Scientist: A phenylalanine on a target loop stands out at this site, with several binder side chains gathered around it. The target is a bacterial DinB family protein, and the design is an 82-residue minibinder.

Target sequence: MNTINYFQRLSEYNQWMNEQIYTVCESLPDAIRKEDRKAFFGSIHGTLNHILLADKVWLGKFLNQQFKVQSLDQELYAEFTQLREARIDTDRQIKAWVNSLTDEQLAAPFKFTSVTQTRECVFPLWHVAVHFFNHQTHHRGQVTTLLTQCGKNPGVTDFLLVPGAELI

Starting design: SNVAGMSPEELEEREENRQFLENFFRHMSKPMSGDPGILAMLDYMRRVIMYSFDPDVDLTPAEEAEVAAVYEVIDEILFQHL

Here is the predicted structure of the unmutated complex.
């Protein structure tokens, strides 16, 4: 089995979902995106910002280019347009990273320090990569719920239907 | 003192880590406002950690073990959200 193809498909799904969800979010007034809905990260904007924050943290570890975090709820971008541009750029970097990997690298130990910097963590890289993409999907699930509560249809979210996956 | 012999770079990183942990406990306390037991536990962990950052404190071995145990819980929570 070629595990690279699996992660390449996950990176395509990630980009597809982010483009879809951000398009729906763009249709909302900024005040509505930023309204506190009592989600764990407060608002739609807060949750989108957290997903991006977590992605930058993990990409920093994968690329050996540490990304410094000031808080879990740190606002990287107050302006939605800038947040969307950063999301697009980050998705391009995720795809480039995945396309640079080999099956040998994915099976190999990946070492990183915990966010508190108190311990060294070692996992197979594929396990960390699964965590990385699963975290995004988890929080996108929160965003789609918030969008539905705002009366917006978040669209198709099925991984099964990622463009190019169906053989017919 | 527990900061004796640290380089300027180590002192700066220590302060950045202290600020991150203050922000972490503040953020985690917000969704727990309806659970006094969890709020008390978060406050306990915050006090243990902040005590370890006091430059005038030399931790005993028991206090070092307590700090390490709190960091393990913090890391578990952070993995849940990152």
């Amino acid at each position: 089995m070629n595990t690279i193809n699996y992660f390449q498909r996950l990176s395509e799904y990630n980009q597809w979902m982010n483009e879809q969800i951000y398009t729906v979010c763009e249709s909302l007034p900024d005040a509505i995106r930023k309204e506190d809905r009592k989600a764990f990260f407060g608002s739609i904007h807060g949750t989108l910002n957290h997903i991006l924050l977590a992605d930058k943290v993990w990409l920093g570890k994968f690329l050996n280019q540490q990304f410094k975090v000031q808080s879990l709820d740190q606002e990287l971008y107050a302006e939605f347009t800038q947040l969307r541009e950063a999301r697009i750029d980050t998705d391009r970097q995720i795809k480039a990273w995945v396309n640079s990997l080999t099956d040998e690298q994915l099976a190999a130990p990946f070492k990183f320090t915990s966010v508190t910097q108190t311990r060294e963590c070692v996992f197979p890289l594929w396990h960390v990569a699964v965590h990385f993409f699963n975290h995004q999907t988890h929080h996108r699930g929160q965003v789609t719920t918030l969008l539905t509560q705002c009366g917006k249809n978040p669209g198709v979210t099925d991984f099964l239907l990622v463009p190019g996956a169906e053989l017919i | 003192s527990n900061v004796a012999g640290m380089s300027p770079e180590e002192l700066e990183e220590r302060e950045e880590n202290r600020q991150f942990l203050e922000n972490f406990f503040r953020h985690m306390s917000k969704p727990m406002s309806g659970d006094p037991g969890i709020l008390a536990m978060l406050d306990y962990m915050r006090r243990v950690i902040m005590y370890s950052f006091d430059p005038d404190v030399d931790l005993t071995p028991a206090e070092e073990a307590e700090v390490a145990a709190v960091y393990e819980v913090i890391d578990e929570i952070l993995f849940q959200h990152l």

How do they fit together?

Colleague: Every structure and outcome here is computed, and none comes from a binding measurement. That phenylalanine is the target's Phe40. The binder's first helix runs past it and along the target loop from Lys68 to Asp73. Its third helix meets the target loop from Ser114 to Thr118, and its C-terminus reaches the target's His50, His131 and His135.

Scientist: Each trial mutates the current lead, initially the starting design. What does K30H do, in the first helix?

Colleague: Predicted affinity is essentially unchanged, so the lead stays. Lys30 only grazes the target's Asp73, and histidine finds no lasting partner, so there seems little to lose.

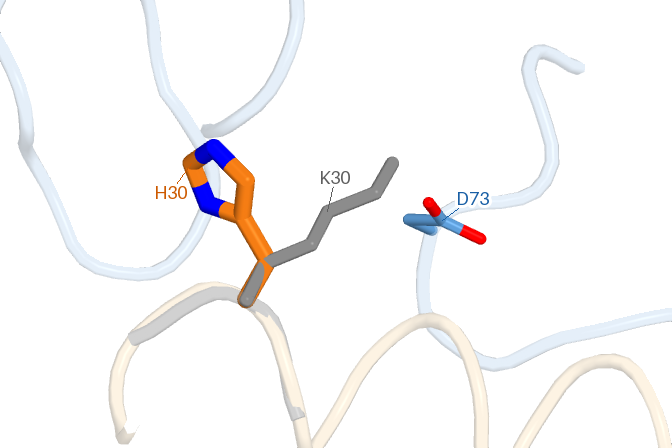
K30H beside the target's Asp73, with the old side chain gray, the new one orange and target residues blue. Dashes in these pictures mark polar contacts in a single prediction; the discussion ignores those that don't recur across predictions.

Scientist: And E13P, earlier in that helix?

Colleague: It comes out level in the prediction and is not kept. Glu13 hydrogen-bonds to the target's Gln117, while proline has no stable contact. That bond appears dispensable.

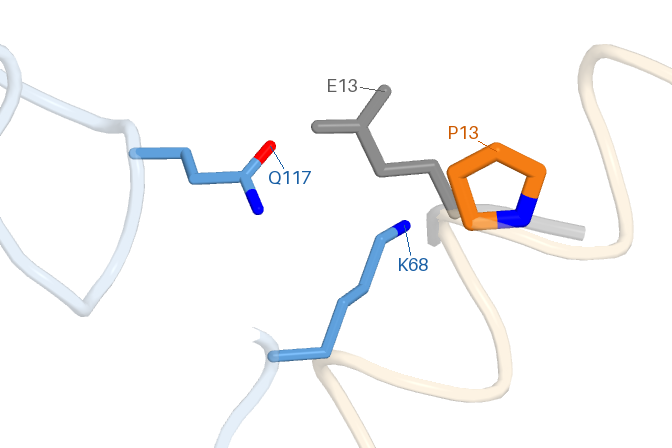
E13P with the target's Lys68 and Gln117.

Scientist: What about E16D, a turn further along?

Colleague: Predicted affinity holds steady, and Glu16 stays. Glutamate lies against the target's Lys68 and forms a salt bridge with it. The shorter aspartate gives up the packing but keeps the charge pair.

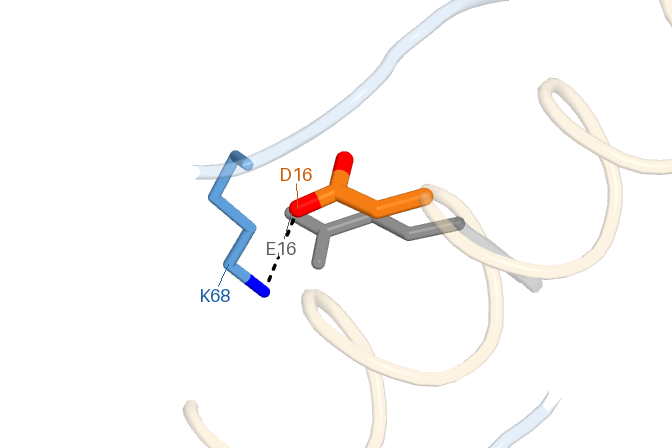
E16D next to the target's Lys68.

Scientist: How does M28Q fare, also in the first helix?

Colleague: It is a poorer predicted binder and is dropped. Met28 rests against the target's Phe40, and a polar amide plausibly suits that ring less well than a flexible, nonpolar chain. The glutamine variant cannot be placed reliably, though, so this explanation is tentative.

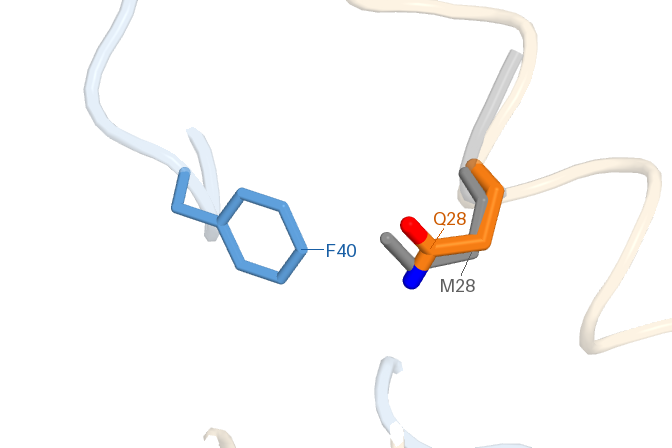
M28Q with the target's Phe40.

Scientist: What happens with P31H, near the end of that helix?

Colleague: Predicted affinity increases, making this the current lead. Pro31 already touches the target's Phe40. Histidine keeps that contact and adds a hydrogen bond to the Phe40 backbone, and the binder's His27 gains one too. The new bonds may contribute, but so might relief from proline's backbone constraints.

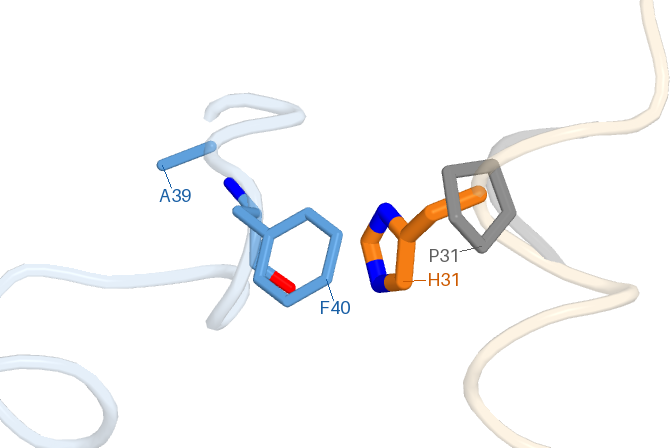
P31H with the target's Ala39 and Phe40.

Scientist: And H27F on top of that?

Colleague: It comes out ahead in the prediction and is carried forward. His27 contacts the target's Phe40, Phe41 and Asp73, hydrogen-bonding to Asp73 and the Phe40 backbone. Phenylalanine loses both bonds, but touches all three residues plus the target's Leu72. I infer that this largely hydrophobic patch values a nonpolar ring above those bonds.

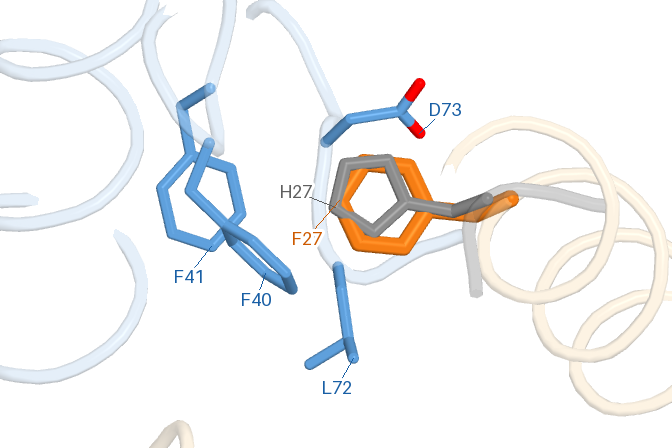
H27F among the target's Phe40, Phe41, Leu72 and Asp73.

Scientist: Back at binder position 16, what does E16Q do?

Colleague: Predicted affinity is about the same, so the lead stands. Neutral glutamine loses the salt bridge and just brushes the target's Lys68. Exposed charge pairs often add little because water competes for both partners, which would fit both mutations here.

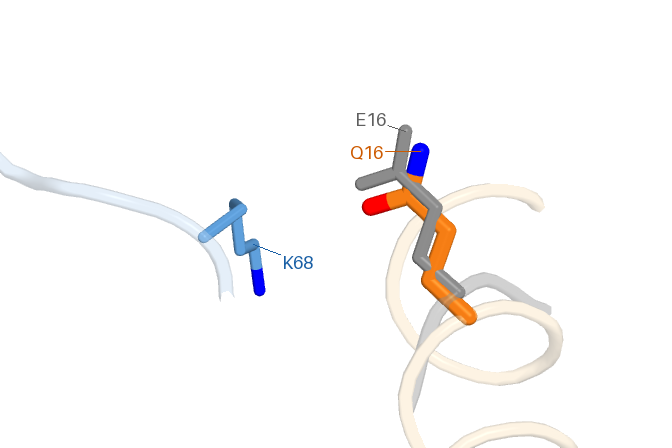
E16Q next to the target's Lys68.

Scientist: What about Y71N, in the third helix?

Colleague: That is expected to hurt, and Tyr71 stays. The tyrosine spans the target's Thr116 and Thr118, whereas asparagine reaches only Thr118. The binder's Asn17, Ile74 and Asp75 gain contacts with Thr116, while its Arg26 loses a salt bridge to the target's Asp73. The broad ring may cover the threonines in a way those additions cannot replace.

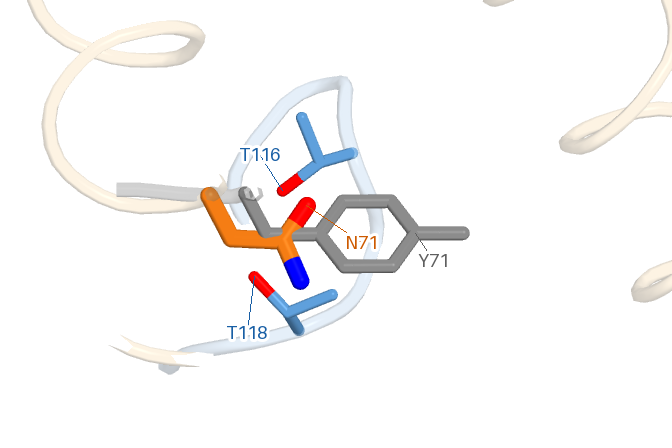
Y71N with the target's Thr116 and Thr118.

Scientist: And D75E, a turn away?

Colleague: The prediction is a tie, so Asp75 remains. Both carboxylates hydrogen-bond to the target's Ser114, Thr116 and Thr118, although the longer glutamate leans on the target's Arg119 instead of Thr116. This cluster of hydroxyls seems to accept either acid.

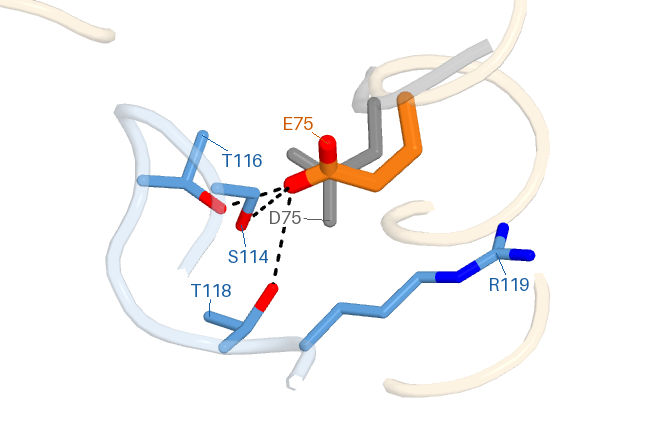
D75E with the target's Ser114, Thr116, Thr118 and Arg119.

Scientist: How does N23S do, midway along the first helix?

Colleague: Predicted affinity is lower, and it is set aside. Asn23 hydrogen-bonds to the backbone of the target's Gln70 and nestles against its Ser71. Serine keeps the bond but loses the Ser71 contact, suggesting that size matters too. Elsewhere, the binder's Arg26 loses its salt bridge and its Leu78 picks up the target's Val115, so the cause may not be purely local.

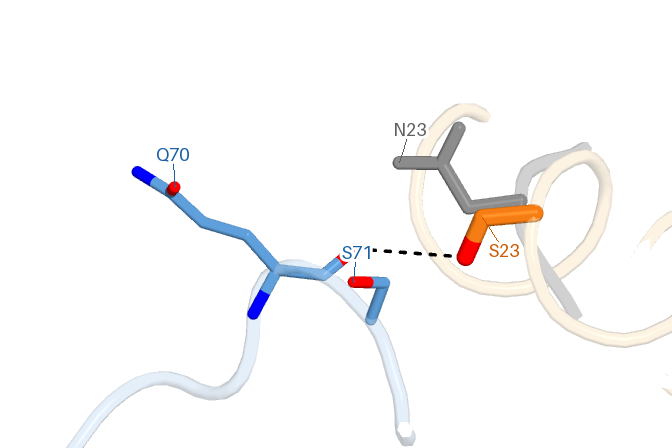
N23S with the target's Gln70 and Ser71.

Scientist: What does N17Q bring, in the same helix?

Colleague: No real change in predicted affinity, so it is not adopted. Asn17 only skims the target's Lys68 and Gln117. The longer glutamine reaches the target's Thr116 and bonds to its backbone. The binder's Leu78 also gains the Val115 contact, while its Glu13 loses the bond to Gln117. Extra contacts need not mean a net gain.

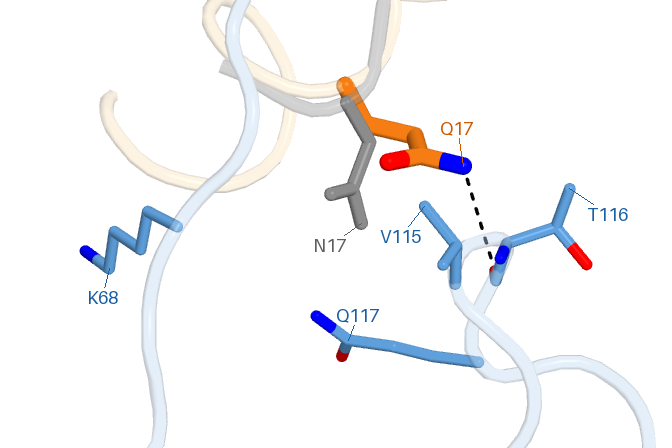
N17Q with the target's Lys68, Val115, Thr116 and Gln117.

Scientist: And F20K, a turn along?

Colleague: It is a far poorer predicted binder and is discarded. Phe20 sits between two target loops, touching Val69, Gln70 and Ser71 on one and Val115 on the other. Lysine retains only Val69 and Gln70. The third helix gains some contacts, but the binder's Phe24 leaves the target's Leu72, and its Glu13 and His31 lose hydrogen bonds. Putting a charge where the ring was probably unsettles the whole first helix.

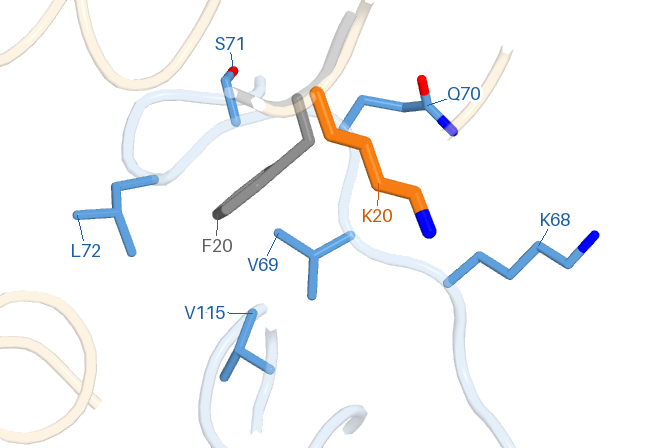
F20K with the target's Lys68 through Leu72 and Val115.

Scientist: Returning to binder position 31, what about H31L?

Colleague: It draws level in the prediction, and His31 stays. Leucine still touches the target's Phe40 but cannot bond to its backbone. Either histidine's bond is worth little, or nonpolar contact makes up for it.

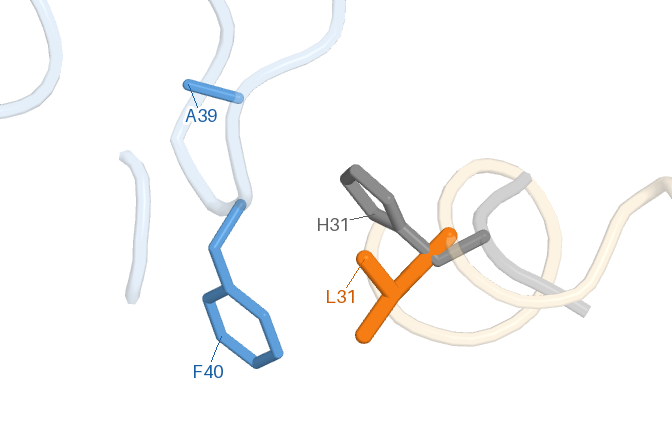
H31L with the target's Ala39 and Phe40.

Scientist: And H31V?

Colleague: Valine gives a better predicted binder, which becomes the current lead. It too gives up the backbone bond and keeps contact with the target's Phe40. Its compact, branched shape may fit the ring more closely, but the contacts alone do not explain its edge over leucine or proline.

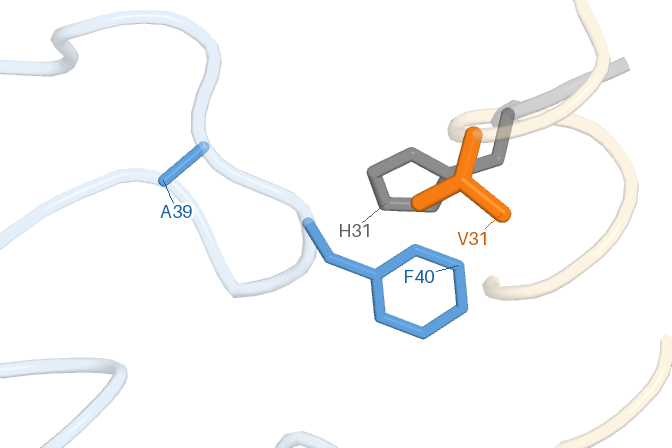
H31V with the target's Ala39 and Phe40.

Scientist: What does Y71L do in the third helix?

Colleague: Predicted affinity decreases, so Tyr71 is retained. Leucine touches both the target's Thr116 and Thr118, as tyrosine does, and the binder's Ile74 and Asp75 gain contacts with Thr116. Nothing there accounts for the drop. With asparagine also behind, I suspect tyrosine's size or flat face matters.

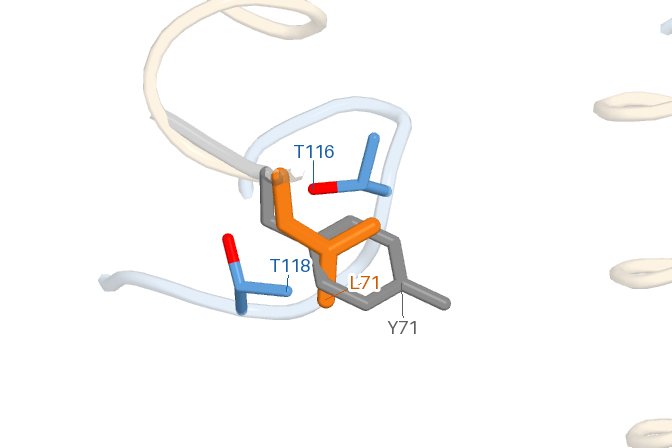
Y71L with the target's Thr116 and Thr118.

Scientist: How about N23D in the first helix?

Colleague: Predicted affinity is much lower, and the lead is unchanged. Aspartate still touches the target's Ser71 but loses the bond to the Gln70 backbone. Asparagine and serine can donate a hydrogen bond, whereas charged aspartate cannot. A carboxylate facing a backbone carbonyl would plausibly explain why this costs more than serine does.

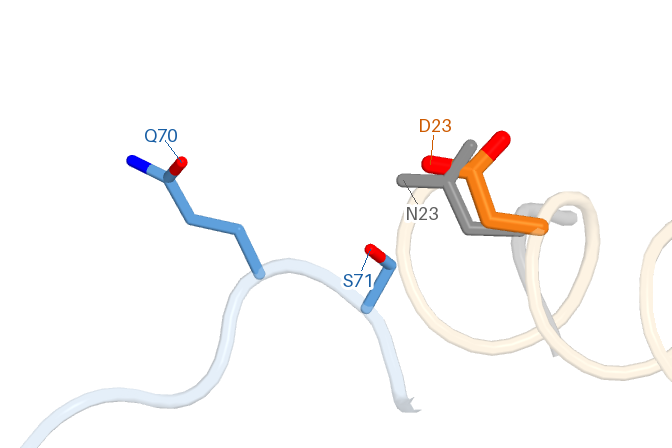
N23D with the target's Gln70 and Ser71.

Scientist: And F20S?

Colleague: It comes out behind in the prediction, so Phe20 stays. Serine bonds to the backbone of the target's Val69 and touches Gln70, but reaches neither Ser71 nor Val115. The binder's Ile74 and Asp75 gain contacts along the target's Ser114 to Thr116, while its Glu13 loses Gln117. Like lysine, serine fails to join the two loops, though being uncharged may soften the penalty.

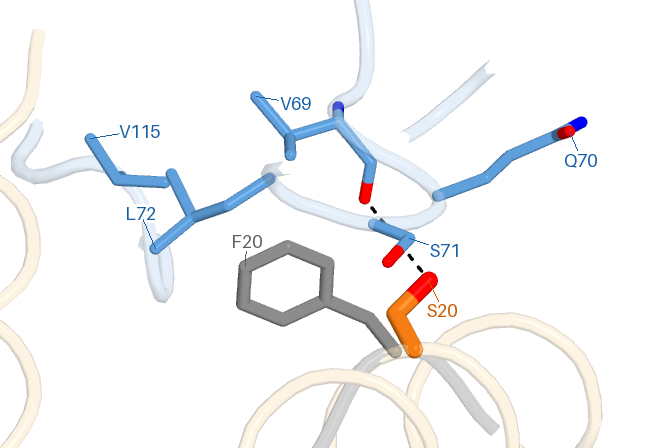
F20S with the target's Val69 through Leu72 and Val115.

Scientist: Where does that leave the design?

Colleague: The best overall carries H27F+P31V, with valine reached by way of histidine. It is a far better predicted binder than the starting design, and its interface is modelled with confidence.

Final design: SNVAGMSPEELEEREENRQFLENFFRFMSKVMSGDPGILAMLDYMRRVIMYSFDPDVDLTPAEEAEVAAVYEVIDEILFQHL

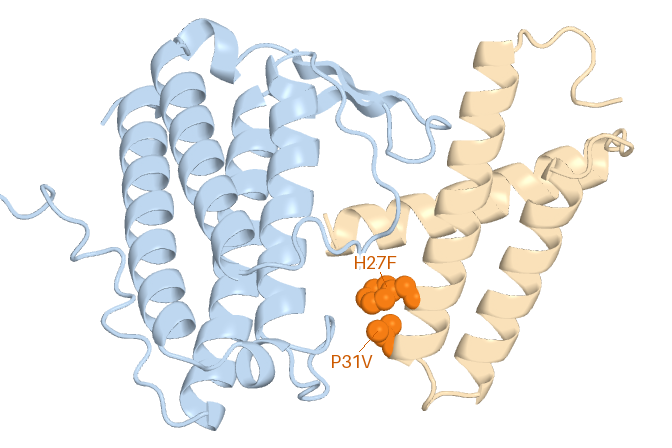
The final complex, with the target pale blue, the binder pale orange and the side chains that differ from the start as orange spheres.

Scientist: So what does this target want from a binder?

Colleague: The predictions favor nonpolar side chains around the target's Phe40, with phenylalanine at binder position 27 and valine at 31. They also favor Met28 over glutamine, although its contact is not evident in the final model.

Elsewhere on the binder, they favor Phe20 joining the two target loops, Asn23 bonding to the Gln70 backbone, and Tyr71 over the target's threonines. Either acid serves at binder position 75, and positions 13, 16, 17 and 30 tolerate the changes tried.

The binder's Phe24, Leu78, Phe79 and Leu82 add hydrophobic contacts, and the backbone of its His81 and Leu82 bonds to the target's histidines and Trp58, but no trial tests their importance.

Above all, the predictions argue against lysine at binder position 20 and aspartate at 23, and also against smaller side chains at 20, 23 or 71, even when they bring new hydrogen bonds.